Mutations in a minibinder designed against bacterial glutamate racemase

The binder covered a surface of glutamate racemase formed by a helix near the start of the chain, the loops on either side, a short helical turn and a strand, with one distant loop at the edge. Binding changes were judged from predicted structures, so all contacts and outcomes here are computed rather than measured.

Target sequence: MQNVCSAKIAILCWEEGQIPRGLMQLEALVGNSTNPASYFFPVRFCRIKGTNIETVLENPSENVLKNMIEESKKLIGEGIEVVTTSCGFNAIFQRELSAALPVPVFTSSLLQLPFVNSFLAPGKSTAVITAKKRALKGEHLRAVGITPEMRVEIFGMEDSPEWNKIFTRPDEFFDMDLVAKEVVATAVKAVREYPEIGAFVLECTDLPPFSKAIREAVKLPVFDFITMMCYAARSVGIRTDCSAL

Starting binder, 66 residues: EIDRMLKMARKYLEAGDEELLVVFMIKAVQNYKMYGGREDVKKIVSEGLAKYPDNKQIQKLSEQIN

The binder's second helix lay against the target's Arg21, Met24, Gln25, Glu27 and Ala28 and continued to Asn35, Pro36 and Ala37. Its N-terminus and first helix faced the target's Glu16, Pro36, Phe45 and Arg47. Each variant was made from the running best and compared with it.

The first variant changed methionine 8 to arginine and methionine 34 to arginine, and it ranked better. In the first helix, Arg8 kept methionine's contact with the target's Glu16 and added a salt bridge to Glu27, although it lay near the like-charged Arg47. In the second helix, Met34 had only grazed the target's Tyr39, whereas Arg34 hydrogen-bonded to that residue's backbone and rested against Gln2 and Phe40. The binder's Arg4 meanwhile lost its salt bridge to Glu27 and its packing against Glu16 and Arg47. Either new arginine could have helped by supplying polar bonds that methionine cannot, and both were carried forward.

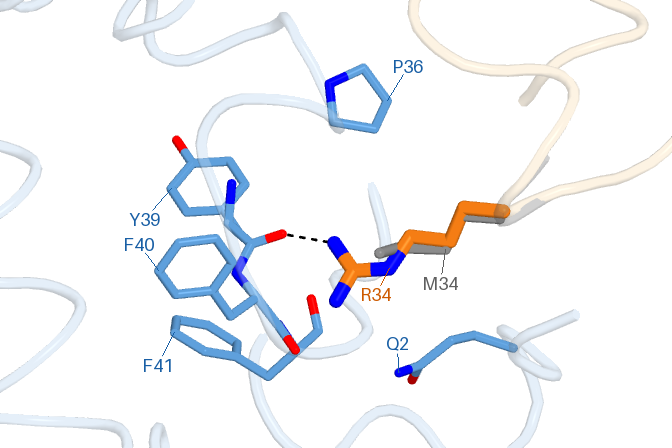
Methionine 34 to arginine, with the old side chain in gray, the new one in orange and the target's Gln2, Pro36, Tyr39, Phe40 and Phe41 in blue. Throughout, dashed lines are the polar contacts of just the one model drawn; the text follows the consensus of the predictions, so the two can differ.

Mutating arginine 4 to tyrosine and glycine 36 to alanine was expected to enhance affinity. Arg4 had been left close to the target's Arg47, positive charge beside positive charge, while the neutral ring of Tyr4 lay against both Arg47 and Glu16. New salt bridges joined the binder's Glu1 to Arg47 and its Lys11 to Glu16. Loop position 36 only brushed the target's Met1 before and after. Relief of repulsion was a plausible explanation, though neither mutation was tested alone. This variant became the running best.

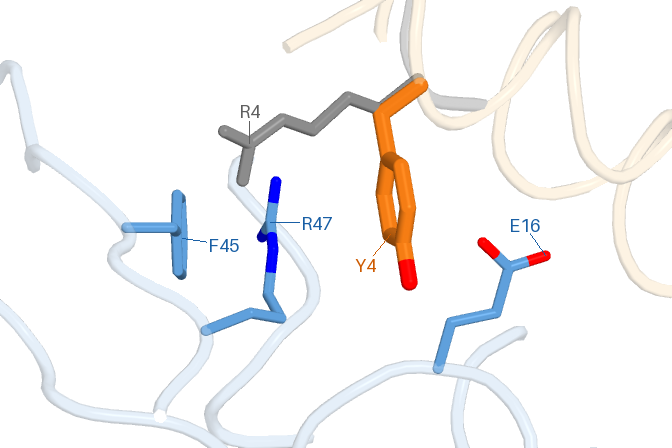
Arginine 4 to tyrosine, beside the target's Glu16, Phe45 and Arg47.

With lysine 7 to glutamate and phenylalanine 24 to valine, the design ranked far lower. Position 7, in the first helix, made no consistent target contact in either form. In the second helix, Phe24 had rested on the target's Met24 and Glu27, and the shorter valine reached neither. Lost packing seemed the likelier cause, although the charge reversal could have contributed.

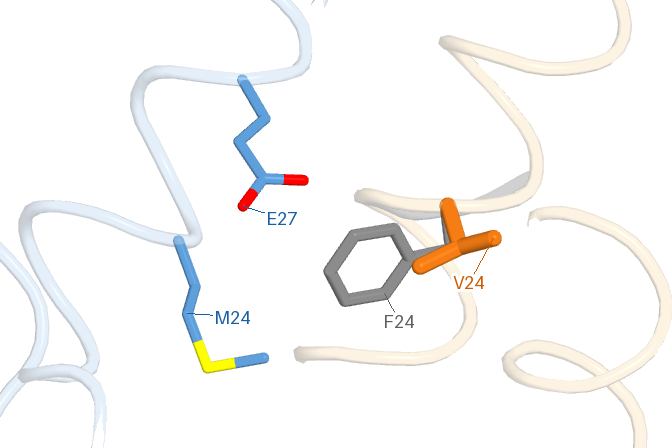
Phenylalanine 24 to valine, with the target's Met24 and Glu27.

A variant combining lysine 27 to asparagine and glutamine 30 to alanine was expected to be a much weaker binder. The binder's Lys27 had formed a salt bridge with the target's Glu27, lain against Asn35 and hydrogen-bonded to the Thr34 backbone. One turn along the helix, Gln30 had hydrogen-bonded to the target's Asn35 and Ala28 backbone. The variant could not be placed reliably on the target, perhaps because asparagine is short and alanine has no side-chain hydrogen-bonding group.

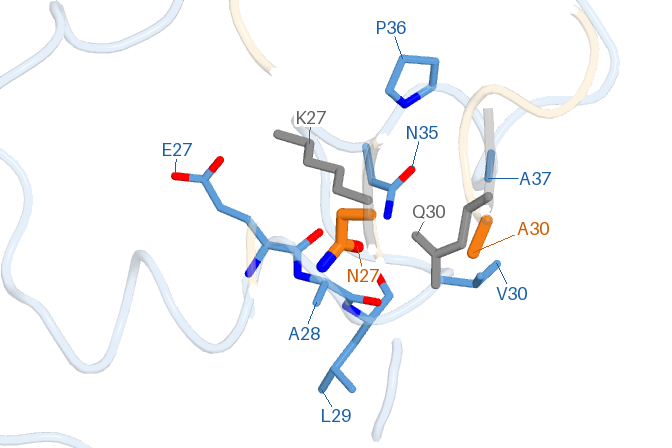
Lysine 27 to asparagine and glutamine 30 to alanine, laid onto the earlier pose near the target's Glu27, Ala28 and Asn35.

Changing glutamate 19 to phenylalanine and valine 23 to serine gave a far worse ranking. Early in the second helix, Glu19 had paired with the target's Arg21, Val23 had sat against Gln25, and both had touched Phe173. The variant's binding mode was uncertain. Removing the acidic partner of Arg21 or making a small hydrophobic contact polar could each have been responsible.

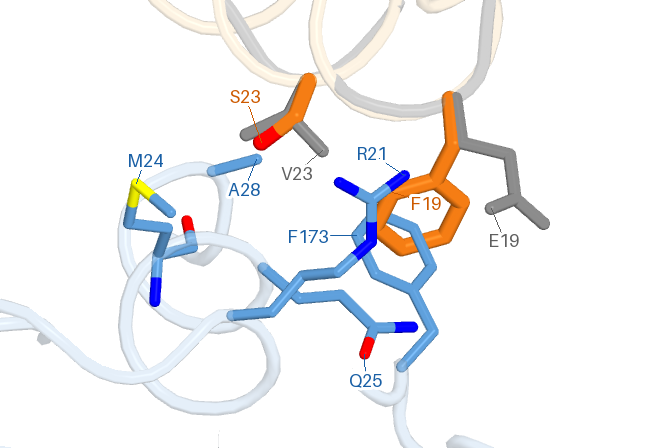
Glutamate 19 to phenylalanine and valine 23 to serine, laid onto the earlier pose near the target's Arg21, Gln25 and Phe173.

Lysine 27 to isoleucine, together with tyrosine 35 to phenylalanine, left the ranking about the same. Ile27 gave up lysine's salt bridge and hydrogen bond but nestled against the target's Glu27 and Ala28. The binder's Phe35 covered the target's Pro36 as tyrosine had, and Arg8 gained a salt bridge to Glu16. Neither the lysine's charge nor the tyrosine's hydroxyl appeared essential in this combination, possibly because the new contacts compensated. The running best was unchanged.

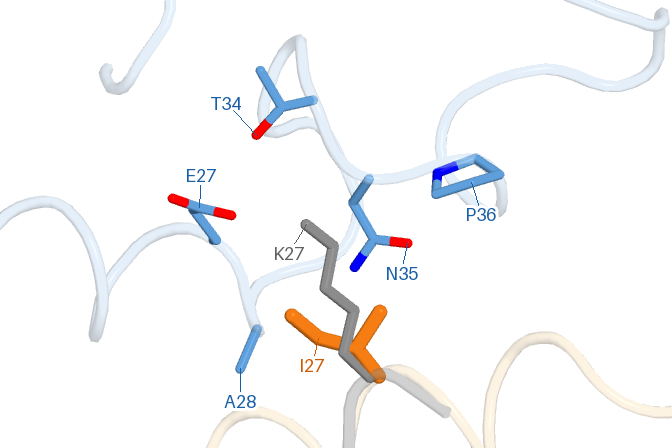
Lysine 27 to isoleucine, among the target's Glu27, Ala28, Thr34 and Asn35.

The pairing of lysine 27 to leucine with arginine 34 to glutamine was expected to reduce affinity sharply. No dependable complex was predicted. In the running best, Arg34 donated hydrogen bonds to the target backbone at Pro36 and Tyr39, which the shorter glutamine might not reach. Since isoleucine had been tolerated at position 27, suspicion fell more on Gln34, but leucine has a different shape and could not be excluded.

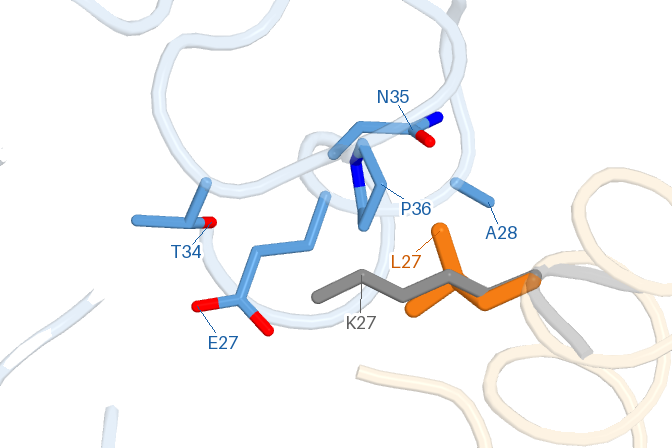
Lysine 27 to leucine, with the target's Glu27, Ala28, Thr34 and Asn35.

The variant carrying glutamate 1 to glutamine and arginine 34 to glutamine ranked far worse. The binder's N-terminal Glu1 had touched the target's Phe45 and formed a salt bridge with Arg47, which a neutral amide cannot do. Again the binder's position was unresolved, adding to the suspicion against Gln34. The starting design had docked with methionine there, however, so lost arginine hydrogen bonds seemed an incomplete explanation.

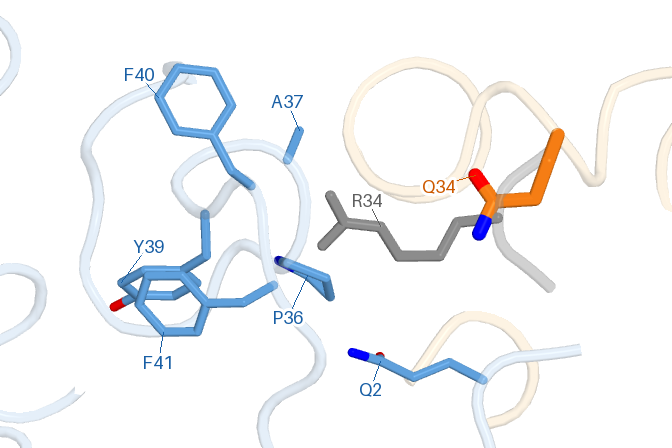
Arginine 34 to glutamine, laid onto the earlier pose near the target's Pro36, Tyr39 and Phe40.

Mutating arginine 8 to leucine and asparagine 31 to arginine was expected to give a far weaker binder. Leucine could not maintain the salt bridge from Arg8 to the target's Glu27. Asn31, in the second helix, had fitted against the target's Pro36 and Ala37 while hydrogen-bonding to Asn35 and the Ala37 backbone. No reliable arrangement emerged for this variant, and arginine may have been too long for that close fit.

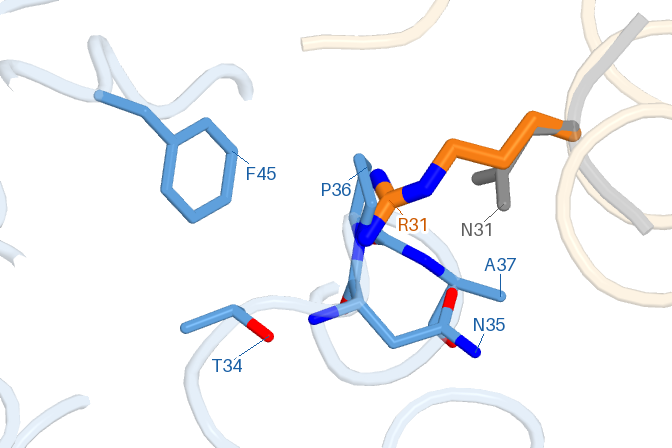
Asparagine 31 to arginine, laid onto the earlier pose near the target's Asn35, Pro36 and Ala37.

Glutamate 1 to glycine with phenylalanine 24 to arginine ranked much lower. Gly1 lost the contacts with the target's Phe45 and Arg47. Arg24 formed a salt bridge to the target's Glu27 but no longer covered Met24, and the binder's Lys11 lost its bridge to Glu16. As with valine, the result suggested that the ring at position 24 was hard to replace, though the loss of Glu1 clouded the comparison.

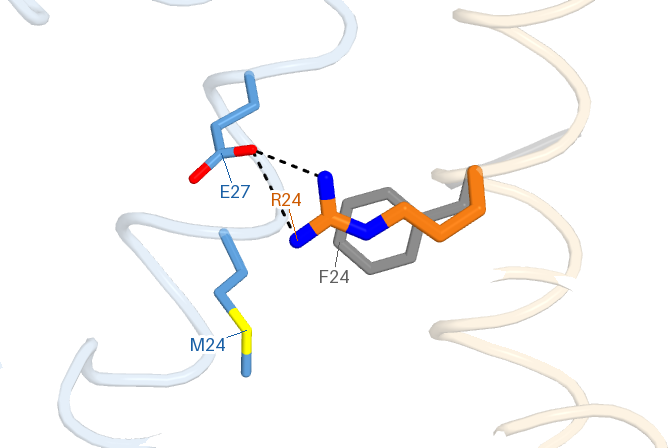
Phenylalanine 24 to arginine, with the target's Met24 and Glu27.

When glutamate 1 to lysine was combined with tyrosine 12 to isoleucine, a large reduction in affinity was expected. Lys1 left the target's Phe45 and Arg47 and only skimmed Gln2, consistent with repulsion from Arg47. In the first helix, Tyr12 had lightly touched the target's Met24, and isoleucine made no lasting contact. Packing also disappeared between the binder's Tyr4 and the target's Glu16, and between its Leu20 and the target's Arg21.

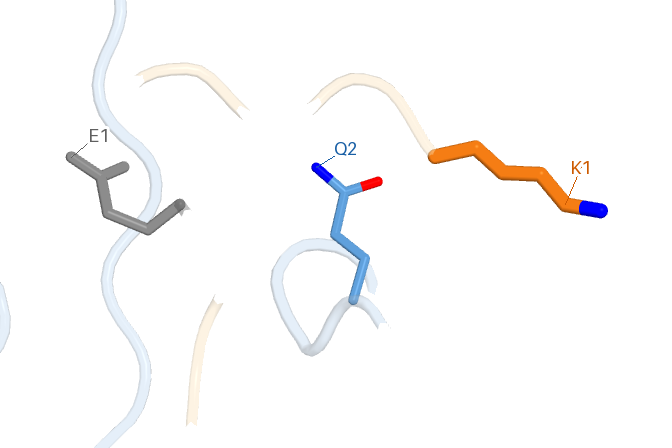
Glutamate 1 to lysine near the target's Gln2, with the old binder laid onto the new pose.

A variant with glutamate 1 to phenylalanine and glutamate 19 to aspartate ranked worse. Phe1 lay against the target's Pro36 and Phe45 but could not form the salt bridge to Arg47, and the binder's Met5 lost contact with Pro36. Asp19 still touched the target's Phe173 but, being one carbon shorter, no longer paired with Arg21. The added aromatic packing apparently did not offset these losses.

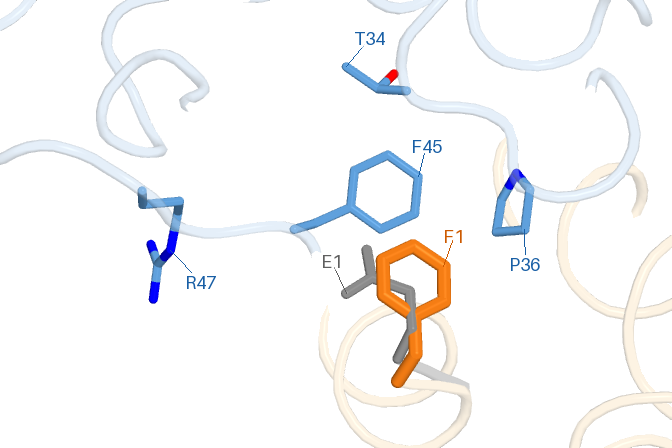
Glutamate 1 to phenylalanine, beside the target's Pro36, Phe45 and Arg47.

Valine 23 to isoleucine and asparagine 31 to tyrosine together ranked far lower. The prediction did not settle on a trustworthy complex. Isoleucine added only one carbon where valine had met the target's Gln25 and Phe173, whereas tyrosine put a bulky ring where asparagine had hydrogen-bonded to Asn35 and Ala37. Crowding at position 31 would also fit the arginine result, but remained an inference.

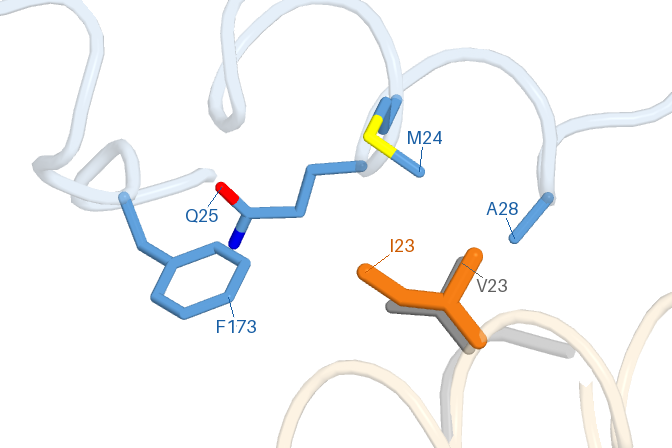
Valine 23 to isoleucine, with the target's Met24, Gln25, Ala28 and Phe173.

The single mutation glycine 37 to lysine was expected to produce a stronger binder. Neither residue, at the start of the third helix, made consistent contact with the target, and the only gain was that the binder's Glu1 now touched the target's Pro36. The contacts did not explain the result, although lysine generally favors a helix more than glycine does. This variant became the running best.

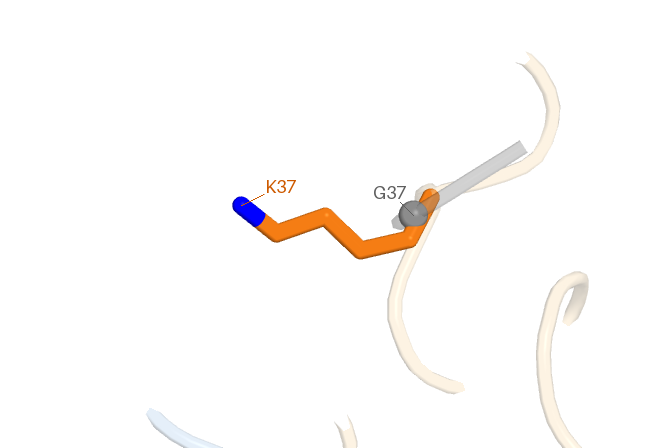
Glycine 37 to lysine, with no target residue close enough to be drawn.

Changing lysine 27 to arginine and asparagine 31 to glutamate was expected to reduce affinity greatly. Arg27 retained the bonds to the target's Glu27 and Thr34, while its packing shifted from Asn35 to Ala28. Glu31 kept the contacts with the target's Pro36 and Ala37 but lost the hydrogen bond to Asn35. The binder's Arg8, Val23 and Arg34 also lost their links to the target's Glu27, Gln25 and Pro36, respectively, suggesting that the longer side chains disturbed the wider fit.

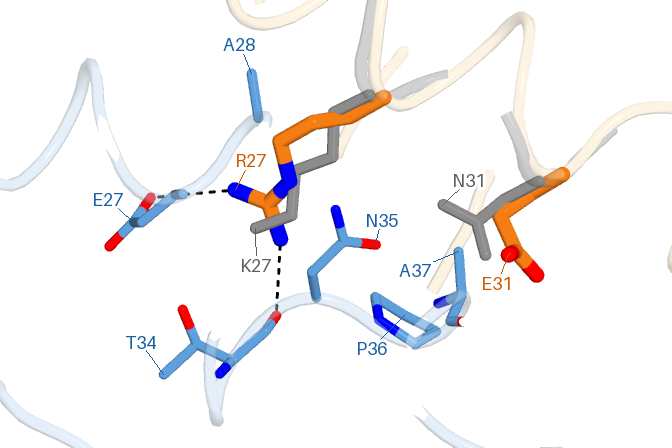
Lysine 27 to arginine and asparagine 31 to glutamate, among the target's Glu27, Thr34, Asn35, Pro36 and Ala37.

The combination of glutamate 19 to isoleucine and glutamine 30 to tyrosine ranked far worse. No reliable docked structure was obtained. Isoleucine could not pair with the target's Arg21, and tyrosine probably could not reproduce the glutamine amide's hydrogen bonds to Ala28 and Asn35. The two effects could not be separated.

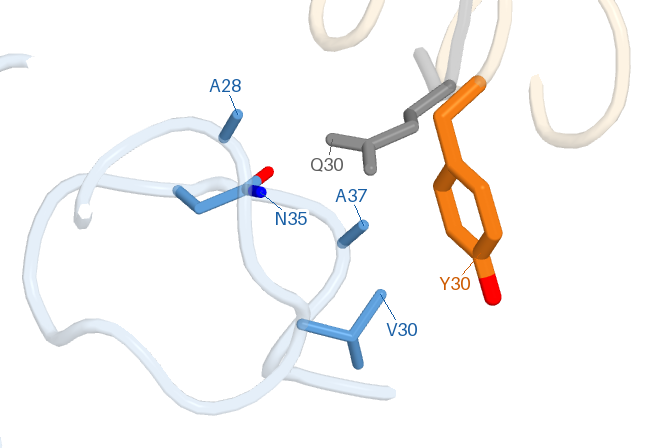
Glutamine 30 to tyrosine, near the target's Ala28, Val30, Asn35 and Ala37.

The best design overall carried arginine 4 to tyrosine, methionine 8 to arginine, methionine 34 to arginine, glycine 36 to alanine and glycine 37 to lysine. It ranked far better than the starting binder, and its interface was predicted with confidence.

Final binder: EIDYMLKRARKYLEAGDEELLVVFMIKAVQNYKRYAKREDVKKIVSEGLAKYPDNKQIQKLSEQIN

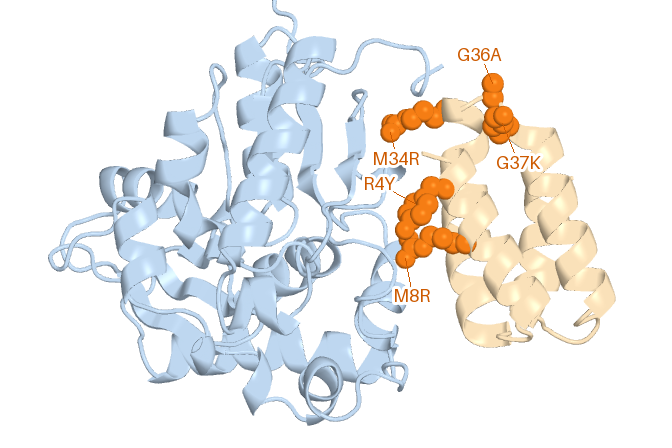
The final complex, with the target in pale blue, the binder in pale orange and side chains that differ from the start as orange spheres.

Although most mutations were tested in pairs, the predictions favored a consistent pattern. Charged binder residues complemented the target: Glu1 faced Arg47, Asp17 and Glu19 faced Arg21, Arg8 faced Glu27, and Lys11 faced Glu16, with neutral Tyr4 between Glu16 and Arg47. The binder's Leu20, Val23, Phe24 and Ile26 supplied hydrophobic packing along the target helix, and its Met5 and Tyr35 covered the target's Pro36. Hydrogen bonds to the target's Asn35 and nearby backbone came from the amides of Gln30 and Asn31 and the long side chain of Arg34. Lysine suited binder position 27, where isoleucine was also tolerated alongside phenylalanine at 35, and lysine was preferred to glycine at position 37, away from the interface. The predictions argued against positive charge near the target's Arg47 at binder positions 1 and 4, losing or shortening the glutamates at 1 and 19, removing the ring at 24, replacing the amide at 30, enlarging the side chain at 31, and placing glutamine at 34.